# Mutational analysis of a minibinder against a BlaI/MecI/CopY family regulator

The target is a BlaI/MecI/CopY family transcriptional regulator from *Bombilactobacillus bombi*.

Target sequence: MHREEIHIKKLTNKELQIMQVFWNSEIPLSARNVIQIDPSMSQNTVQTLVRKLLLNDFLKVATVDYSGTVLARKYLPLISEKEYFLSVFPISKIKQFINAFIDTTDNKKDLENIKKRVESKIEKFNSSGNN

Starting binder sequence: EKEISNLQILMYFFVNVLFPIFAKRLGPDDEEVKELKRQFRKAASNGDVEEFFKPLDRFEKLIKSKNESSLLKILKEFMEELKEEEEEEEEEQ

The predicted pose of the binder on its target:
Amino acid sequence: MHREEIHIKKLTNKELQIMQVFWNSEIPLSARNVIQIDPSMSQNTVQTLVRKLLLNDFLKVATVDYSGTVLARKYLPLISEKEYFLSVFPISKIKQFINAFIDTTDNKKDLENIKKRVESKIEKFNSSGNN
Amino acid sequence: EKEISNLQILMYFFVNVLFPIFAKRLGPDDEEVKELKRQFRKAASNGDVEEFFKPLDRFEKLIKSKNESSLLKILKEFMEELKEEEEEEEEEQ
């Protein structure tokens, strides 16, 4: 996909299970830490999927630190749980919630800010069309 | 390795995106609001839509009791989407 649209890859159930361990943690975790927190998953599965999540930009390396006598990478989420589920939710269904959000806003300044953002985007289309 | 279902995405979207908006207006420190959050998250993690409907019923009653008609409208629209998605998955079986 070109620079104007980025699609976040849909997680599998096991990938989600691992990501939720990271999302619930306030500190960087190694693959071993993930297994210690959620022992329902095997070491091989966690190591394989953590590498996949790193390559797909769900995780980043935060530090390299000792786990016992062995150096281990520790990871943090690159994308938050909120950001992830917002990104995978169908845009076609979001319109209903956008309209309901506008209808529920009882703060005139929030509505004015929304209006300004819409007008700004429209103005950019007019300017880009002349270039 | 199965991708998460659309029904599960919808439940997690509620928990992570919509519910915080409700909680901010209803009082995020309210004990019933906190308990409902726990129940929604558990049901979503189990992928169990029946487990999700129970706290939805309680939440609807809570919102009505606080006279938050605007929030009630958003909740009802979400409930309709959840039912439609449940029906679509049953038809695809």
């Amino acid at each position: 996909m070109h620079r104007e649209e980025i699609h976040i890859k849909k997680l599998t159930n096991k990938e989600l299970q691992i990501m939720q361990v990271f999302w619930n943690s306030e500190i960087p975790l190694s693959a071993r830490n993930v297994i210690q927190i959620d022992p329902s998953m095997s070491q091989n599965t966690v190591q394989t999927l953590v590498r996949k999540l790193l390559l797909n930009d769900f995780l980043k390396v935060a530090t390299v630190d000792y786990s016992g006598t062995v150096l281990a990478r520790k990871y943090l989420p690159l994308i938050s749980e909120k950001e992830y589920f917002l990104s995978v939710f169908p845009i076609s269904k979001i319109k209903q919630f956008i309209n309901a959000f506008i209808d529920t806003t009882d703060n005139k300044k929030d509505l004015e800010n929304i209006k300004k953002r819409v007008e700004s985007k429209i103005e950019k289309f007019n300017s880009s069309g002349n270039n | 390795e199965k991708e998460i279902s659309n029904l599960q995405i919808l439940m997690y979207f509620f928990v992570n995106v919509l519910f915080p908006i409700f909680a901010k207006r209803l009082g995020p420190d309210d004990e019933e609001v906190k308990e409902l959050k726990r129940q929604f998250r558990k049901a979503a993690s189990n992928g169990d839509v029946e487990e999700f409907f129970k706290p939805l019923d309680r939440f609807e009653k809570l919102i009505k009791s606080k006279n938050e008609s605007s929030l009630l409208k958003i909740l009802k629209e979400f409930m309709e989407e959840l039912k439609e998605e449940e029906e679509e998955e049953e038809e695809e079986q």

Every structure described here, and every gain, loss or neutral effect, is computed rather than measured.

## Step 1. L10->F

The binder mutation L10->F is expected to hurt, so the starting design remains the template on which mutations are made. In helix 1, both leucine and phenylalanine rest against target F89. Elsewhere, binder L71 gains contact with target F97 and F101, while binder F13, S70 and E81 lose their packing against target F97, T104 and K93, respectively. In this template, the larger ring may shift the interface without finding a new partner itself.

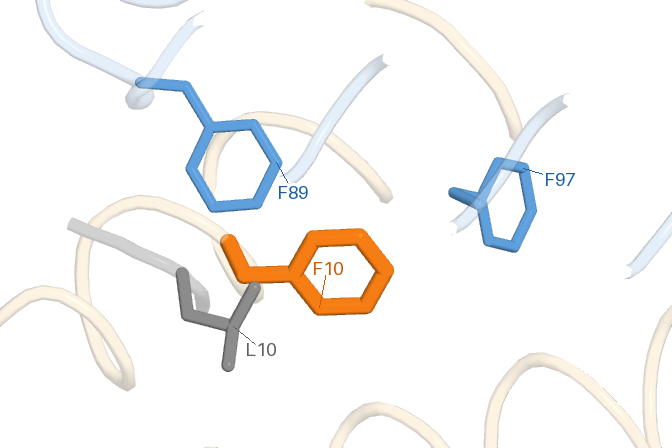
L10->F near target F89 and F97, with the old binder laid onto the new pose, the old side chain in gray, the new one in orange and target residues in blue. Only one of the repeated predictions is pictured each time, with dashes for its possible hydrogen bonds; some don't hold up in repeat predictions, and the text doesn't count them.

## Step 2. N6->W + L18->W

With N6->W + L18->W, the design is far less likely to bind, by the model. Both sites lie in helix 1, where N6 hydrogen-bonds to target K10 and L18 meets target F97. The variant cannot be placed reliably on the target. Tryptophan may be too bulky at either site, but the two effects cannot be separated.

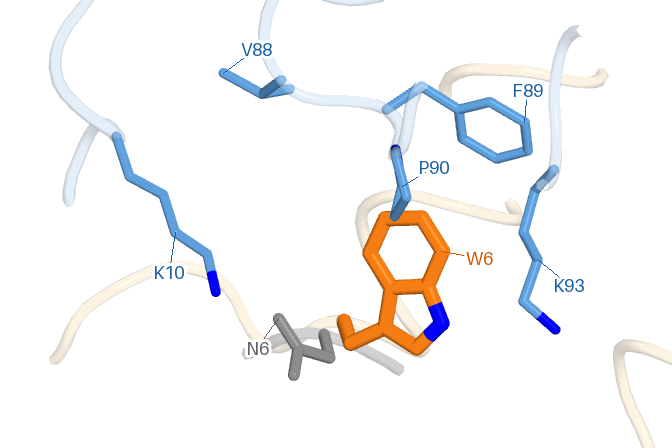
N6->W with target K10, V88, F89, P90 and K93.

## Step 3. I4->W

I4->W gives a much poorer predicted binder. In the template's N-terminal loop, I4 forms a main-chain hydrogen bond with target L11 and lies against target N13 and L16. No dependable complex emerges with tryptophan, possibly because its large indole cannot fit while the two backbones stay paired.

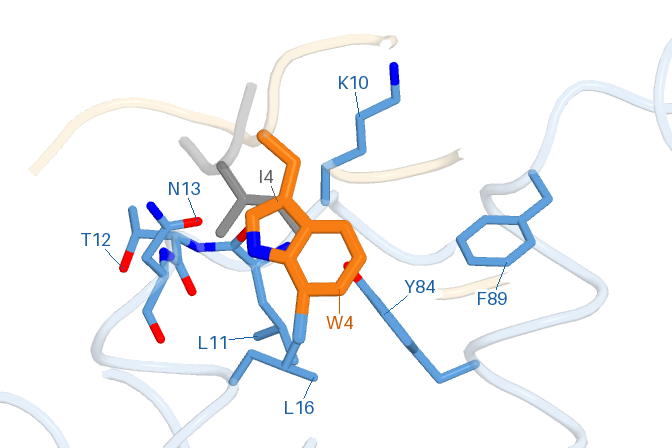
I4->W among target K10 to N13, L16, Y84 and F89.

## Step 4. E3->L + S70->H

The pair E3->L + S70->H is expected to help, and the variant becomes the template. In the N-terminal loop, leucine keeps the glutamate's contact with target K10 and also reaches target T12. In helix 4, histidine gives up the serine's contact with target T104 and finds no consistent partner, while binder E77 now meets target F97. Leucine may suit the nonpolar parts of lysine and threonine, although neither mutation can be credited alone.

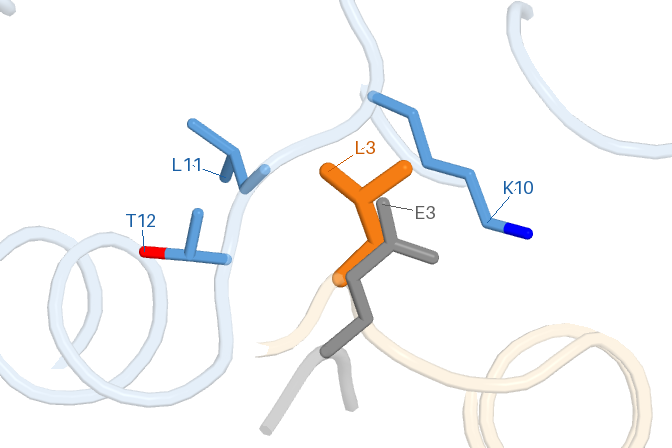
E3->L beside target K10, L11 and T12.

## Step 5. Y12->W + L75->V

By the model, Y12->W + L75->V makes binding less likely, and it is not retained. Y12, in helix 1, touches target L16, Q20 and F85. Tryptophan keeps F85 but otherwise turns to target K82 and E81, hydrogen-bonding to the latter. Target E81 meanwhile loses its salt bridge to binder R41 and its packing with binder N16, which may outweigh the new bond. Position 75, in helix 4, has no persistent target contact in either form, though valine could alter the binder's internal packing.

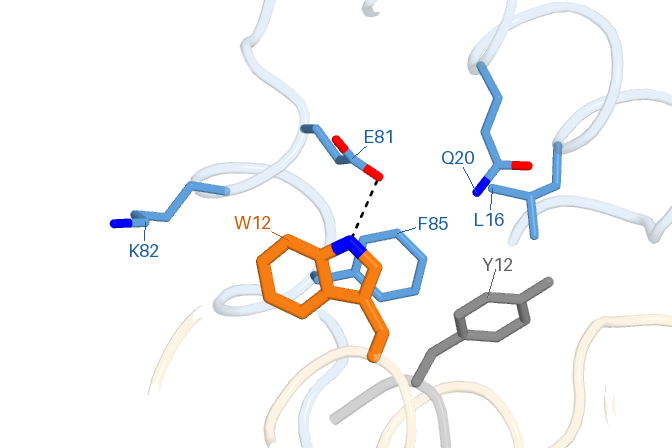
Y12->W with target L16, Q20, E81, K82 and F85.

## Step 6. I9->L

I9->L is expected to hurt severely. I9 projects from helix 1 toward target K10, V88 and F89, and the leucine variant has no convincing bound arrangement. Since the two side chains match in size and are both hydrophobic, the site probably depends on shape: isoleucine branches next to the backbone, leucine one carbon farther out.

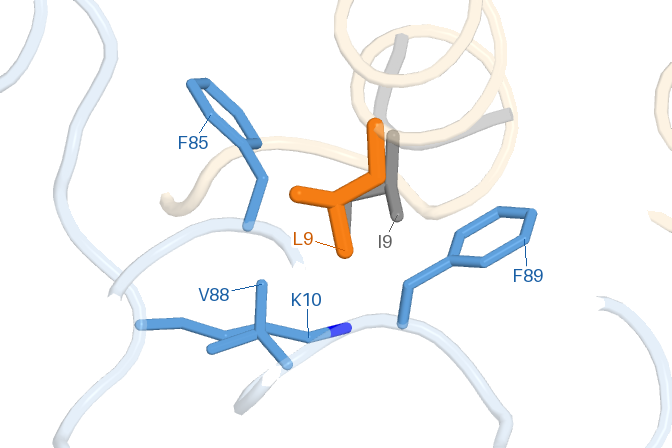
I9->L near target K10, F85, V88 and F89.

## Step 7. E1->D

E1->D yields a better predicted binder and is carried forward. The binder's terminal glutamate only grazes target T12. Aspartate hydrogen-bonds to T12 and to the backbone of target K14, and lies against both residues. The shorter side chain plausibly holds its carboxylate near the start of a target helix, where exposed backbone amides favor a negatively charged acceptor.

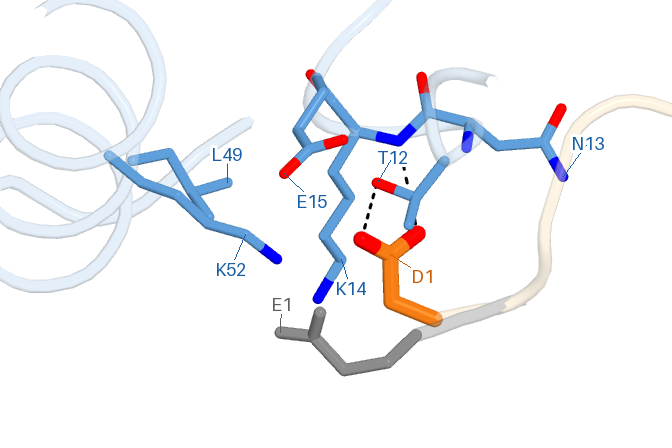
E1->D with target T12 to E15, L49 and K52.

## Step 8. F78->Y

After F78->Y, the design is much less likely to bind, by the model. Either ring at this helix 4 position contacts target F97. Elsewhere, binder Y12 loses its hydrogen bond and packing with target Q20, which bonds instead to the backbone of binder A44, and target Q96 switches from binder E77 to binder E81. The added hydroxyl may be poorly accommodated in nonpolar surroundings, shifting how the binder sits.

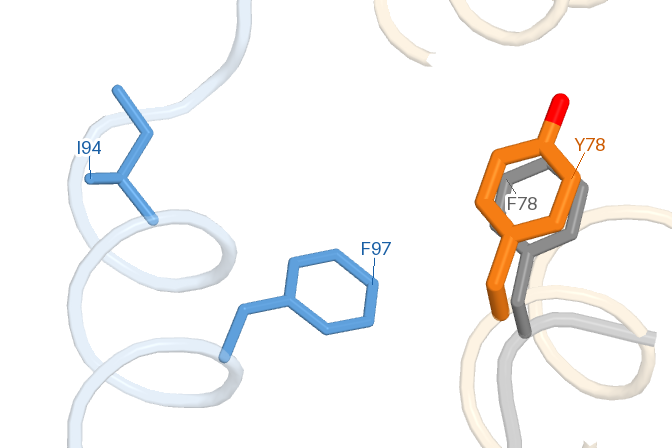
F78->Y beside target I94 and F97.

## Step 9. I74->Q

A far poorer predicted binder results from I74->Q. The template's isoleucine, in helix 4, leans on target F97, whereas the variant's position on the target is uncertain. A polar amide is presumably costly to bury against this aromatic surface without a hydrogen-bond partner.

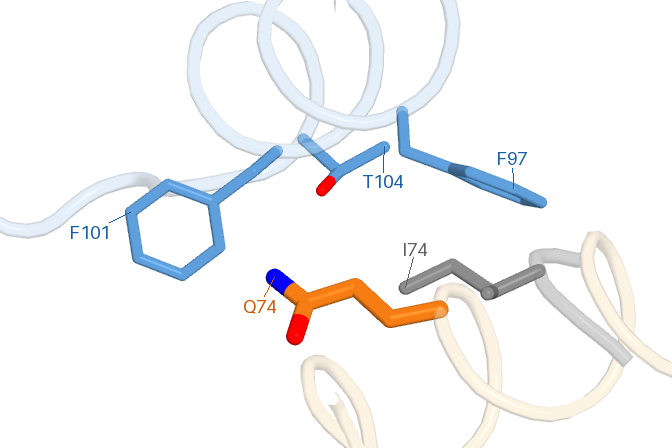
I74->Q near target F97, F101 and T104.

## Step 10. H70->E

H70->E is expected to hurt considerably, so histidine stays in helix 4. Glutamate reaches target T104, where histidine has no lasting contact. However, binder Y12 separates from target Q20, and the salt bridge from binder R41 to target E81 disappears. The local gain seems to come at the expense of distant polar interactions, though the contacts do not show why.

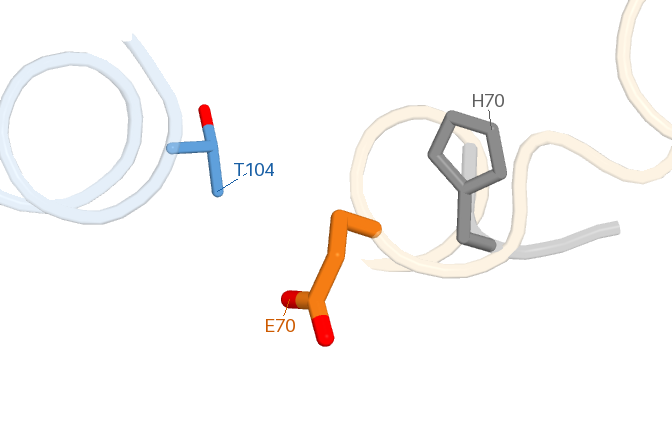
H70->E next to target T104.

## Step 11. N16->F + F78->Y

Combining N16->F + F78->Y leaves the design far less likely to bind, by the model. In helix 1, phenylalanine touches target E81 and F85 but cannot reproduce the asparagine's hydrogen bond to E81. Binder Y78 still meets target F97, and binder F22 gains target F101, yet the links from binder Y12 to target Q20 and binder R41 to target E81 are lost. Because F78->Y is strongly unfavorable alone, the effect of N16->F remains unresolved.

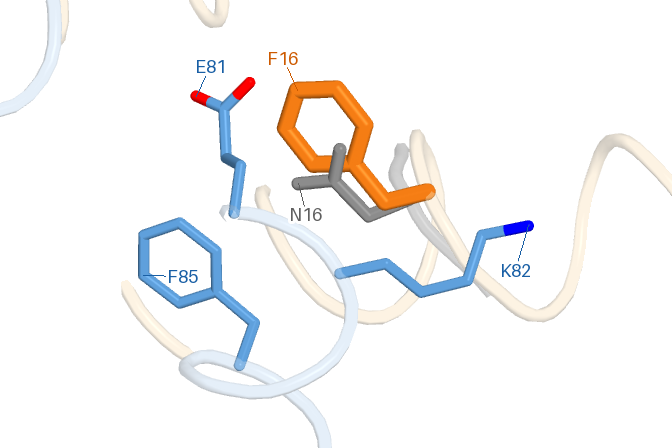
N16->F with target E81, K82 and F85.

## Step 12. I4->F

The I4->F variant is a much poorer predicted binder. In the current template, this loop isoleucine is surrounded by target K10, L11, N13, L16 and Y84, and its backbone hydrogen-bonds to K10 and L11. Phenylalanine, like tryptophan, leaves the binding mode undefined, suggesting that the site is a poor fit for aromatic rings.

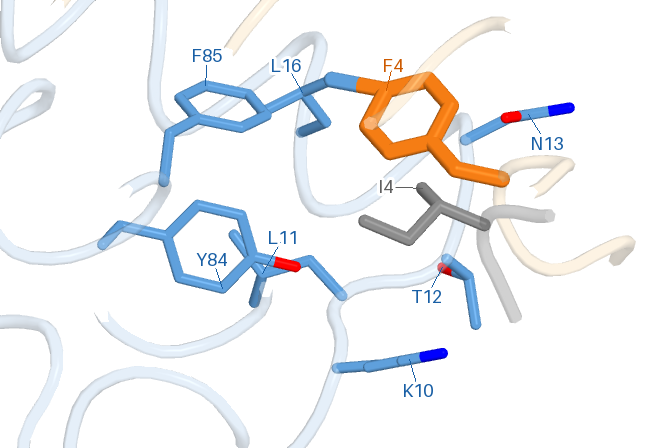
I4->F among target K10 to N13, L16, Y84 and F85.

## Step 13. I21->L + F78->M

Together, I21->L + F78->M are expected to hurt greatly. In the template, I21 of helix 1 contacts target A100 and T104, and F78 of helix 4 contacts target F97. The variant yields no trustworthy complex. Both replacements are hydrophobic, so a change of shape is a likely cause, but either mutation or both could be responsible.

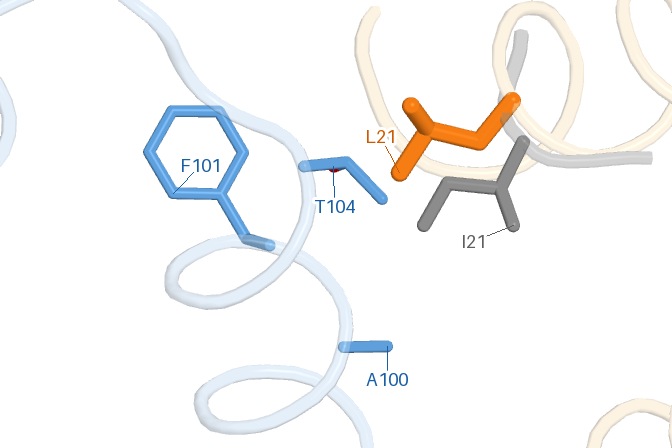
I21->L near target A100, F101 and T104, with the variant laid onto the earlier design's pose.

## Step 14. F13->N + E88->Q

With F13->N + E88->Q, the design is about as likely to bind as before, by the model, and the template is unchanged. In helix 1, asparagine retains the phenylalanine's contacts with target F89 and F97, adds target F85 and L86, and hydrogen-bonds to the F85 backbone. In helix 4, position 88 loses a marginal contact with target K93. Binder N6 and I9 gain target P90, while binder I4 and Q8 lose contacts with target N13. These gains and losses may roughly cancel.

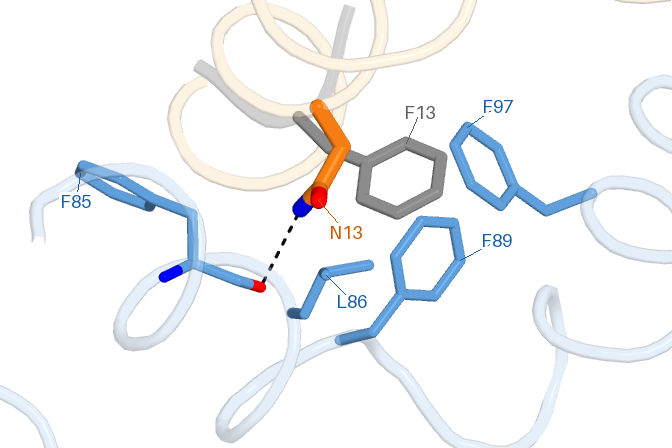
F13->N with target F85, L86, F89 and F97.

## Step 15. I4->V

I4->V makes a poorer predicted binder and is set aside. Valine preserves the loop's backbone hydrogen bonds to target K10 and L11, but its packing shrinks to target T12 and L16, and binder Q8 loses its hydrogen bond to target N13. Being one carbon smaller, it probably underfills the site, a milder defect than the apparent misfit of the aromatic residues.

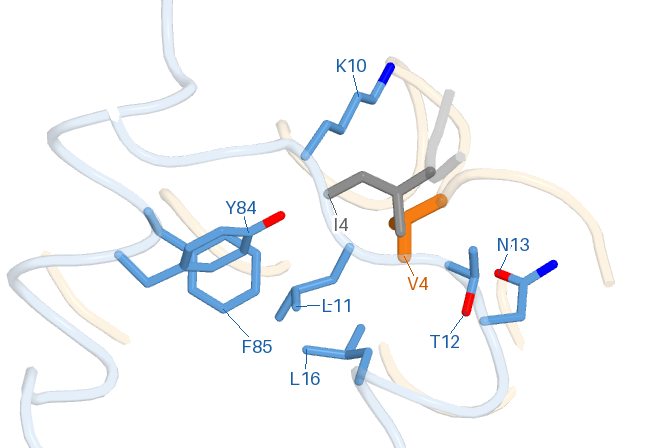
I4->V among target K10 to N13, L16, Y84 and F85.

## Step 16. L10->F

On the current template, L10->F is expected to help, and it is adopted. Leucine at this helix 1 position contacts only target F89, whereas phenylalanine extends to target P90 and K93, plausibly covering the proline ring and the lysine's aliphatic stem. The same mutation is unfavorable in step 1, where it reaches only F89. The two templates differ at positions 1, 3 and 70, so its value appears to depend on that background.

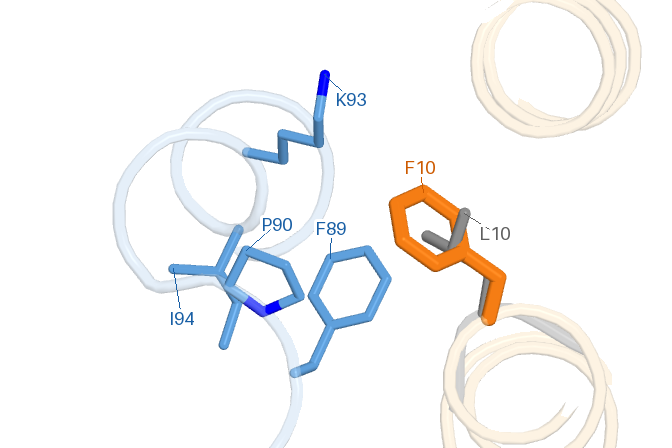
L10->F beside target F89, P90, K93 and I94.

## Step 17. K2->P

K2->P is expected neither to help nor to hurt, and the template keeps its lysine. Both residues hydrogen-bond to target N13 through the backbone of the N-terminal loop. Proline has no amide hydrogen, so the interaction presumably relies on the carbonyl and asks little of the side chain.

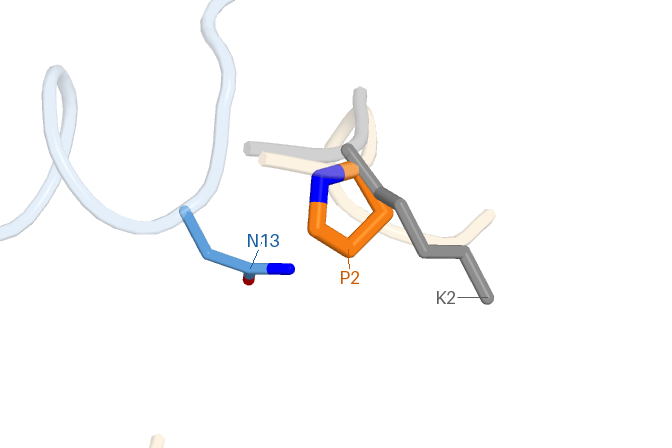
K2->P next to target N13.

## The final design

The best design carries E1->D + E3->L + L10->F + S70->H. It is a far better predicted binder than the starting sequence, and its interface is modelled with confidence.

Final binder sequence: DKLISNLQIFMYFFVNVLFPIFAKRLGPDDEEVKELKRQFRKAASNGDVEEFFKPLDRFEKLIKSKNESHLLKILKEFMEELKEEEEEEEEEQ

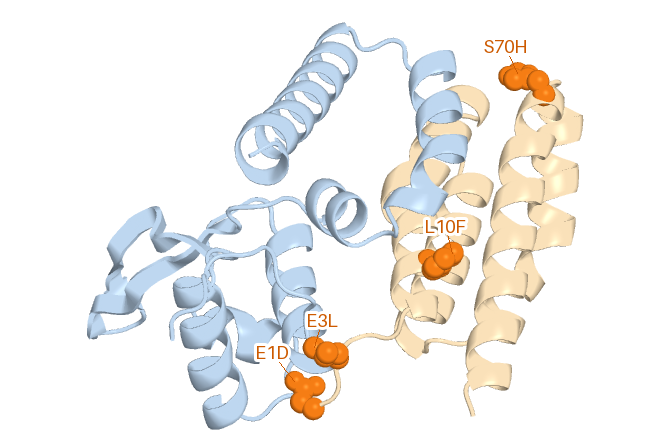
The final complex, with the target in pale blue, the binder in pale orange and side chains that differ from the start as orange spheres.

## What the target wants from a binder

Along target K10 to K14, the predictions favor a binder loop held by backbone hydrogen bonds from positions 2 and 4. Position 1 prefers aspartate to glutamate, position 2 tolerates proline, and position 4 prefers isoleucine to smaller or aromatic side chains. Binder L3 and H70 are supported only as a pair.

The hydrophobic surface around target F85, F89 and F97 is covered by helices 1 and 4. Here the predictions favor isoleucine at binder positions 9 and 74, phenylalanine at 78 and, in the final background, phenylalanine at 10. Binder F13, V17, L18 and I21 complete this face, although asparagine is tolerated at 13 alongside E88->Q. The favored designs also keep polar links from binder Y12 to target Q20 and from binder N16 and R41 to target E81.

The predictions argue against an aromatic ring at binder position 4, altered branching at 9, glutamate at 70, a polar amide at 74 and an added hydroxyl at 78. They also disfavor new local contacts that come with the loss of the links to target Q20 and E81.